The target is a methyl-accepting chemotaxis protein from Lysobacter.

Target sequence: MNDTATTAPRINAGVKDLHKALIAQQQALVDRLNRVRSSDEADALVREMHEINFRVMTCGSLLFKQTSAQIDTQVESVIAATGDLESAIASATRIAAVIKAASKFLGLVDKVLDKIKLA

Starting nanobody, numbered sequentially rather than by an antibody scheme: DVQLVESGGGLVQPGGSLRLSCAASGRTFSIAAMGWFRQAPGKEREFIGAIYVMFNYTYYAVSEKGRFTISRDNSKNTLYLQMNSLRPEDTAVYYCAAQRGTRRITDESGYDYWGQGTLVTVSS

Predicted structure:
């Protein structure tokens, strides 16, 4: 009986890239946080950064999940959507606009993470 | 639970410096933010500054104008307040406080745990 089924565990490249994208957005938000002048804005931004950190941790727990090509394409789509968030972090004058862009992006992330968990 | 103990208060001359310490013990893994407050005689307790522990980000009350620095030693669960260029109006009892969850860091009602305070007297 042949029981040789796998070589070595493989990191899911799409999940790794999503993980890196989330970390990069977190770092950009840390940089933005250092420029706020209001405690209310700092508190609001920090709450959003905790939400991002939760998804960073979730991605980290899924690094070895094997996924279909359909899911992989959806992951790439979500990573491509970071552009809107990057633009908001870089150029929006109001912290509320930055938070709105981050929440919208995390909604997309959650949809693909849910599919990865079920794979 | 969490216990906070301040130390480092005392008498200092105007223009001098002092570093306060706040040692945290107990269930410190649950702390989201730590802050410094002070209360001068006959005054309301006022916010000095706070650190968001996870992000190592420090927010200061506007009135402090760069004379005070907050830092934290994660390995010792200790919060510090470095005070420079001290003035007689800085005389107060200084309190360390901690939040379990993320709440308004400038509002004392958002803090779950408080130290007993350490007295700083700035006088010639």
């Amino acid at each position: 009986m042949n029981d040789t089924a796998t070589t070595a565990p493989r990191i899911n490249a799409g999940v790794k890239d999503l993980h890196k994208a989330l970390i990069a957005q977190q770092q950009a938000l840390v940089d933005r946080l250092n420029r706020v002048r209001s405690s209310d804005e700092a508190d609001a931004l920090v709450r959003e950064m905790h939400e991002i950190n939760f998804r960073v941790m979730t991605c980290g727990s899924l690094l070895f999940k094997q996924t279909s090509a359909q899911i992989d394409t959806q992951v790439e789509s979500v990573i491509a959507a970071t552009g809107d968030l990057e633009s908001a972090i870089a150029s929006a004058t109001r912290i509320a606009a930055v938070i709105k862009a981050a929440s919208k992006f995390l909604g997309l992330v959650d949809k693909v993470l849910d599919k990865i968990k079920l794979a | 639970d969490v216990q906070l103990v301040e130390s480092g208060g005392g008498l200092v001359q105007p223009g001098g410096s002092l570093r306060l310490s706040c040692a945290a013990s107990g269930r410190t893994f649950s702390i989201a933010a730590m802050g410094w407050f002070r209360q001068a005689p006959g005054k309301e307790r006022e916010f000095i500054g706070a650190i968001y522990v996870m992000f190592n980000y420090t927010y200061y009350a506007v009135s402090e104008k760069g004379r005070f620095t907050i830092s934290r030693d994660n390995s010792k669960n200790t919060l510090y307040l470095q005070m420079n260029s001290l003035r007689p109006e800085d005389t107060a009892v200084y309190y360390c406080a901690a939040q379990r969850g993320t709440r308004r860091i400038t509002d004392e009602s958002g803090y779950d745990y408080w130290g007993q305070g350490t007295l700083v007297t700035v006088s010639s």

All structures and binding outcomes here are computed predictions, and none comes from an experiment.

The first design makes T106P in the nanobody's CDR3, where the threonine only grazes target S39. It is predicted to bind worse than the start and yields no reliable pose. So little contact hardly explains the loss, though proline may restrict the shape of the loop.

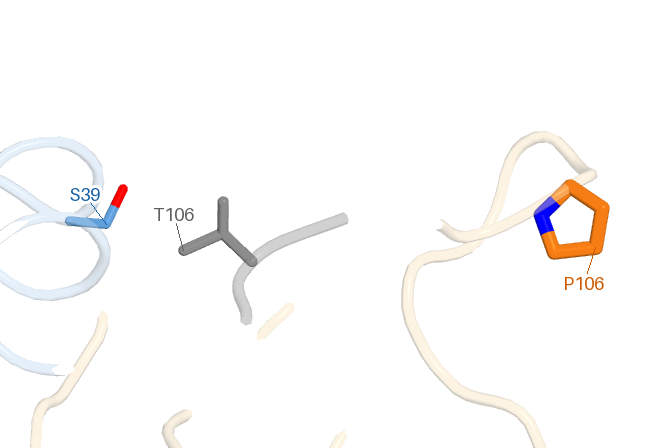
T106P near target S39, overlaid on the starting pose, with the old side chain gray, the new one orange and target residues blue. Here and below, any dashes link polar atoms that lie close in one sampled model; some don't hold up in repeat predictions, and the text doesn't count them.

Next is F55I/Y57L/R104Y. In CDR2, F55 rests on target V46, M49 and H50, while Y57 lies against target L33 and N34 and hydrogen-bonds to the L33 backbone. In CDR3, R104 forms a salt bridge with target D40. The design scores below the start, and its placement is uncertain. Two rings and a charge go at once, so the cost cannot be assigned to any one.

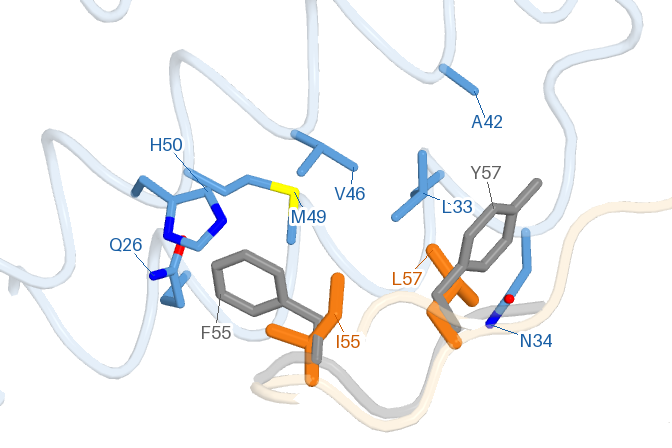
F55I and Y57L on the starting pose, with target L33, N34, V46, M49 and H50.

F55L alone changes the ring that covers target V46, M49 and H50. Predicted binding is weaker than for the start, with no dependable pose. Leucine is still hydrophobic, which suggests that this helical surface needs the breadth or flatness of phenylalanine.

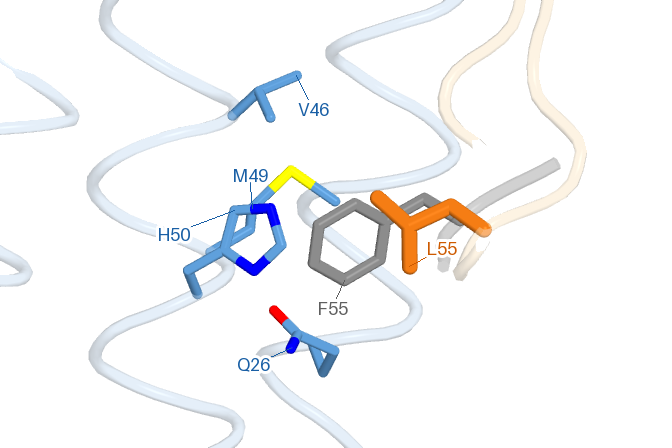
F55L on the starting pose, beside target Q26, V46, M49 and H50.

Y57F removes the hydroxyl from the tyrosine that contacts target L33 and N34 and bonds to the L33 backbone. This is predicted to bind far better and becomes the best design so far. F57 keeps the packing without the hydrogen bond, while binder R104 trades its salt bridge for a backbone hydrogen bond to target D43. A partly buried hydroxyl must shed water, and perhaps its bond does not repay that cost.

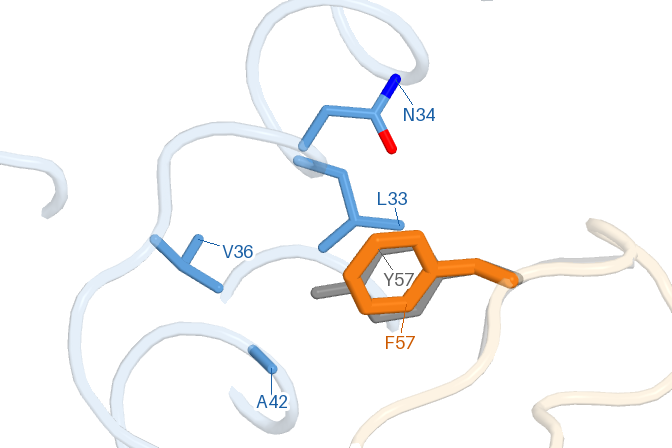
Y57F with target L33, N34, V36 and A42.

On that background comes F57R/T102E/T106S. F57 sits on target L33 and N34, T102 in CDR3 touches target V46 and makes a backbone hydrogen bond to R47, and T106 skims target S39. The design scores far below the best so far and has no convincing pose. Putting a charge against target L33 is a plausible cause, but the substitutions are not separated.

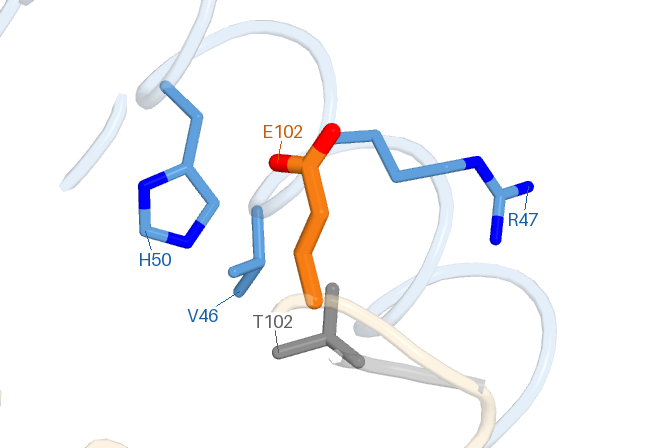
T102E with target V46, R47 and H50.

T102F by itself puts a large ring in place of the threonine contacting target V46 and R47. Predicted binding is much weaker, and the nanobody cannot be placed reliably. The loop, in this sequence context, may be unable to accommodate the bulk.

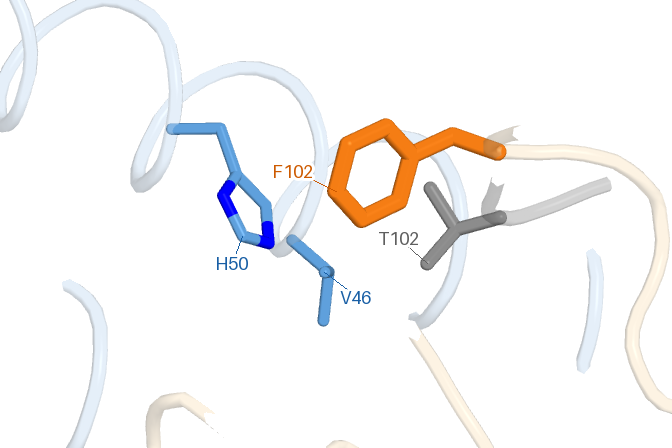
T102F beside target V46 and H50.

Y52R replaces a CDR2 tyrosine that leans on target A42 and V46 and hydrogen-bonds to D43. It is predicted to be severely damaging. The nanobody adopts a different pose, with R52 forming a salt bridge to target E51, touching target F54 and lying near the like charge of target R55. The tyrosine probably helps anchor the original pose, and a new salt bridge does not make up for it.

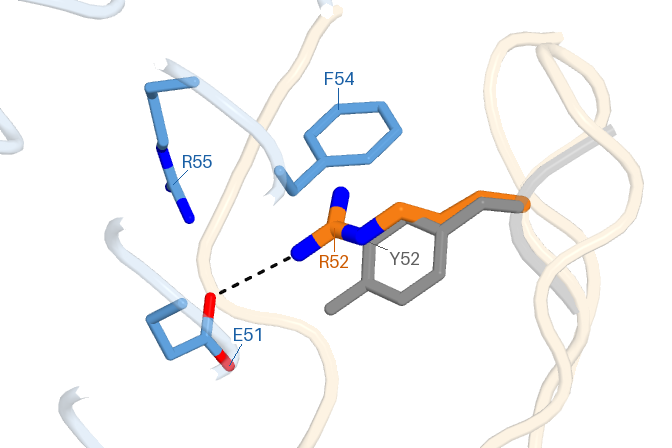
Y52R with target E51, F54 and R55, the earlier binder overlaid on the variant's pose.

Y52I/F55Y/Y59P alters three CDR2 aromatics. Y52 contacts target A42, D43 and V46, F55 covers target Q26, V46, M49 and H50, and Y59 lies along target S38 and S39, bonding to the S39 backbone. The design is predicted to bind far worse, without a trustworthy pose. Lost hydrogen bonds, a new hydroxyl and a backbone-restricting proline could each contribute.

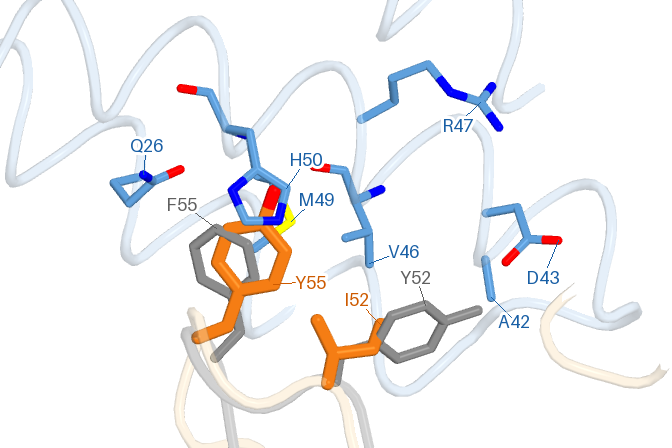
F55Y and Y52I on the earlier pose, with target Q26, A42, D43, V46, M49 and H50.

A32Y enlarges a CDR1 alanine that has no lasting contact with the target. It is predicted to be advantageous and is carried forward with Y57F. Y32 reaches target V46 and H50, apparently filling space that alanine leaves empty. Elsewhere, binder Y52 gains packing on target D43, and T102 on target R47. Binder R104 regains its salt bridge to target D40, although R104 and I105 both lose their contacts with target D43.

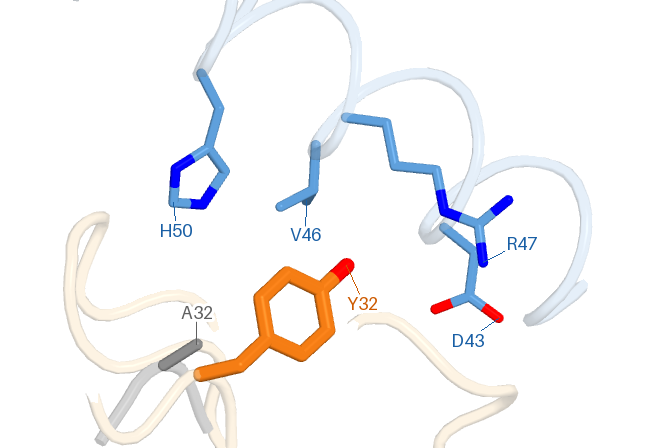
A32Y with target D43, V46, R47 and H50.

Y32W/Y52N/F57L changes the rings on three target patches: V46 and H50 under Y32; A42, D43 and V46 under Y52; and L33 and N34 under F57. It scores far below the best design so far, and no clear pose emerges. Tryptophan might crowd its site, or the two smaller residues might leave gaps.

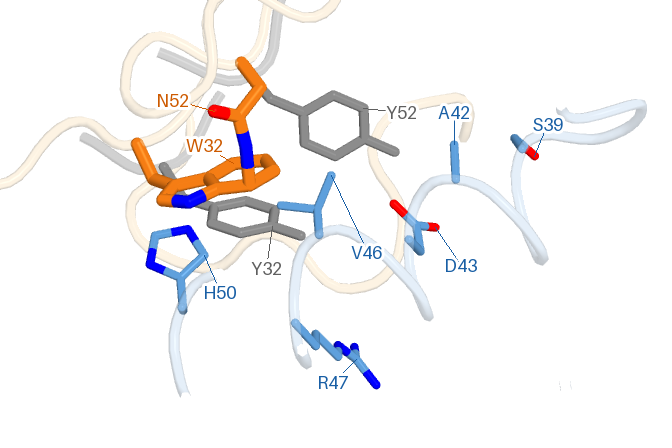
Y32W and Y52N on the earlier pose, with target A42, D43, V46 and H50.

In F57L/Y59S/T102L, the outgoing residues contact target L33 and N34, S38 and S39, and R47, respectively. Predicted binding is much weaker, again without a reliable pose. F57L is shared with the previous design but is never tested alone, and shortening Y59 to serine could matter as much.

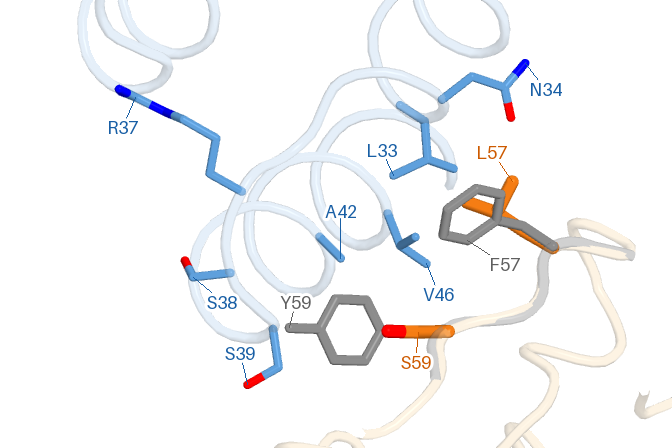
F57L and Y59S on the earlier pose, with target L33, N34, S38 and S39.

F57M swaps the ring on target L33 and N34 for a flexible hydrophobic chain. The design is predicted to bind far worse. M57 still touches target L33 but no longer N34, and binder Y59 loses its packing on target S38 and its bond to the S39 backbone. A rigid ring seems both to cover this patch and to support its neighbor.

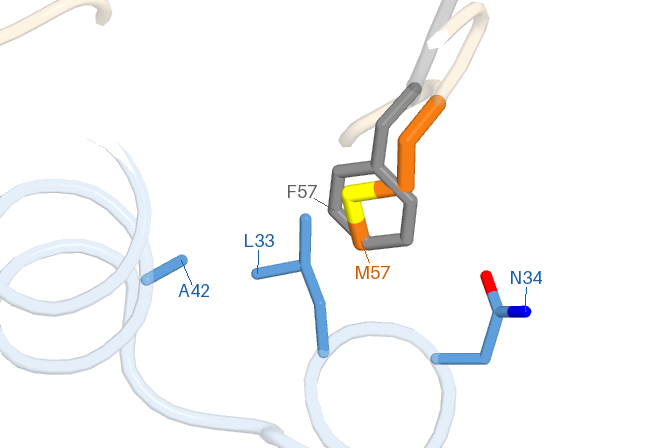
F57M with target L33, N34 and A42.

T102F/R103G/E108P lies wholly in CDR3. T102 touches target R47 and bonds to it through the backbone, R103 brushes target D43, and E108 makes no sustained contact. The design scores above the best so far, and all three substitutions are kept. F102 loses the hydrogen bond but lies against target R47 and H50, and binder I105 recovers its packing and backbone bond with target D43. G103 and P108 add no contacts.

Since T102F alone is predicted to be very damaging on the earlier background, context appears decisive. Glycine or proline may reshape the loop to fit the ring, but Y32 has also arrived since then, so no single substitution gets the credit.

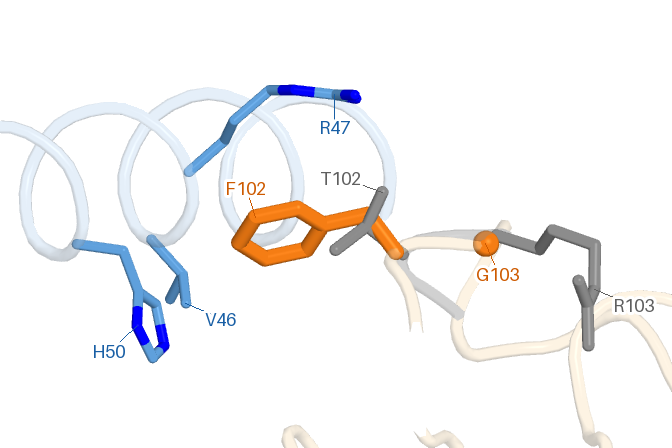
T102F and R103G with target V46, R47 and H50.

From there, Y32F/F55N/Y59V changes Y32, now touching only target H50, along with F55 on target Q26, V46, M49 and H50, and Y59 on target S38 and S39. It is predicted to be highly damaging and gives no credible pose. A small polar asparagine would suit the V46 and M49 surface poorly, though the other substitutions may share the blame.

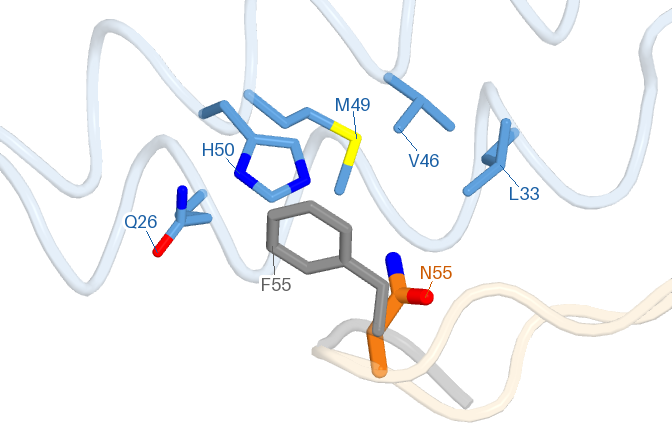
F55N on the earlier pose, with target Q26, V46, M49 and H50.

Y52R/F102I/T106R replaces the tyrosine on target A42, D43 and V46, the ring on target R47 and H50, and the threonine near target S39. Predicted binding is far weaker, with the pose unresolved. This agrees with Y52R alone: the nearby acidic D43 does not appear to make arginine a substitute for tyrosine.

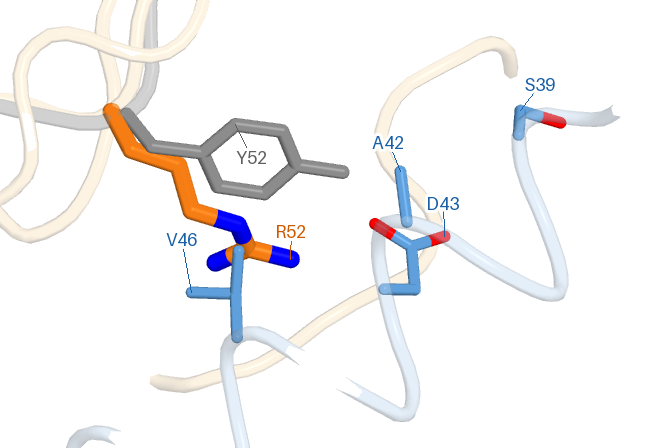
Y52R on the earlier pose, with target S39, A42, D43 and V46.

R104Y exchanges the arginine paired with target D40 for a neutral aromatic. It scores far below the best design so far and cannot be positioned with confidence. As a lone substitution, it suggests that the salt bridge matters in this design, although tyrosine may also fit badly.

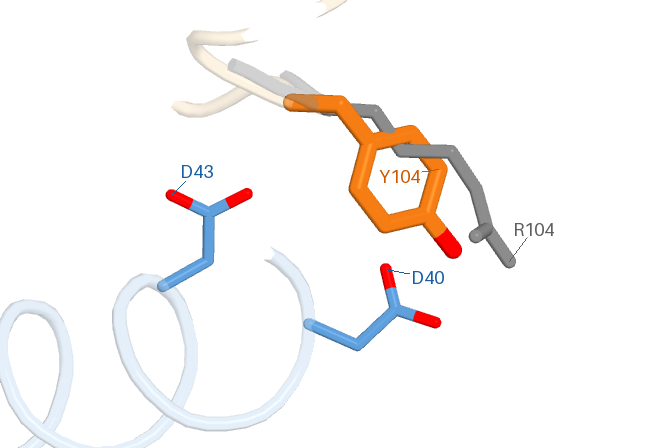
R104Y with target D40 and D43.

I31L changes the branching of a CDR1 side chain that has no persistent target contact. It is predicted to be tolerated, scoring about level with the best design so far, and I31 stays. Leucine does not engage the target either, which probably explains the indifference.

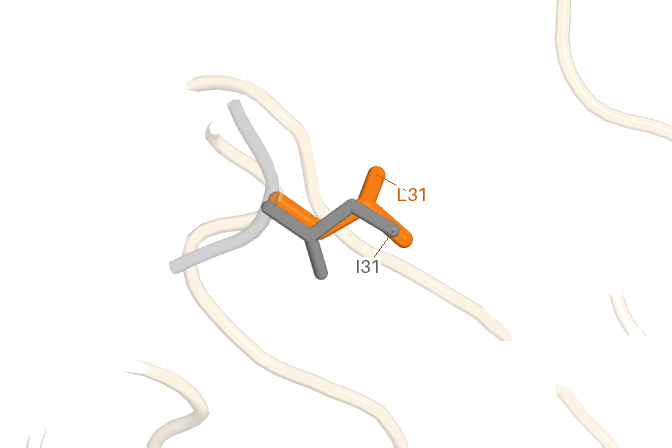
I31L, with no target residue close enough to draw.

F55L is tried on the current background, where the ring spans target Q26, V46, M49 and H50. It is predicted to bind much worse, with no dependable pose. Leucine falls short on both backgrounds, so the gains elsewhere do not seem to make this ring dispensable.

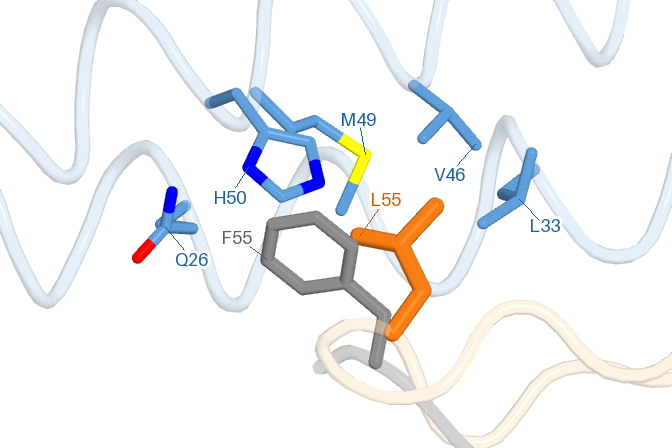
F55L on the earlier pose, with target Q26, L33, V46, M49 and H50.

The best design overall is A32Y/Y57F/T102F/R103G/E108P. It is predicted to bind far better than the start, and its interface is modelled with confidence.

Its sequence: DVQLVESGGGLVQPGGSLRLSCAASGRTFSIYAMGWFRQAPGKEREFIGAIYVMFNFTYYAVSEKGRFTISRDNSKNTLYLQMNSLRPEDTAVYYCAAQRGFGRITDPSGYDYWGQGTLVTVSS

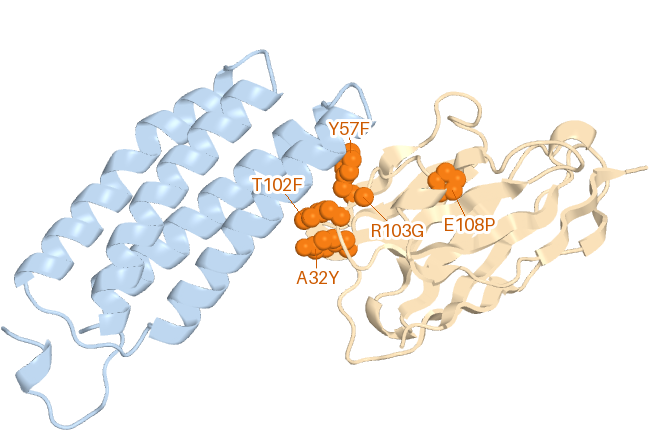
The whole final complex, with the target pale blue, the binder pale orange and side chains that differ from the start as orange spheres.

For this target, the predictions favor aromatic side chains spread over the helical surface, mostly from CDR2. They prefer phenylalanine at binder position 55, over target Q26, V46, M49 and H50, and at 57, over target L33 and N34. Tyrosine suits 52, which packs and hydrogen-bonds at target D43, and appears to suit 59, along target S38 and S39, although 59 is never varied alone. Binder Y32 adds a contact with target H50, and F102 covers target R47 and H50 but is favored only in the context that includes Y32, G103 and P108. Alongside the rings, the predictions favor a positive R104 opposite target D40. Binder M54, on target H50 and N53, and I105, on target S39 and D43, also belong to the interface but are untested.

The changes to avoid, by these predictions, are replacing the CDR2 rings with aliphatic, small polar or charged residues, restoring the hydroxyl at 57, trading R104 for tyrosine, and placing proline at 106.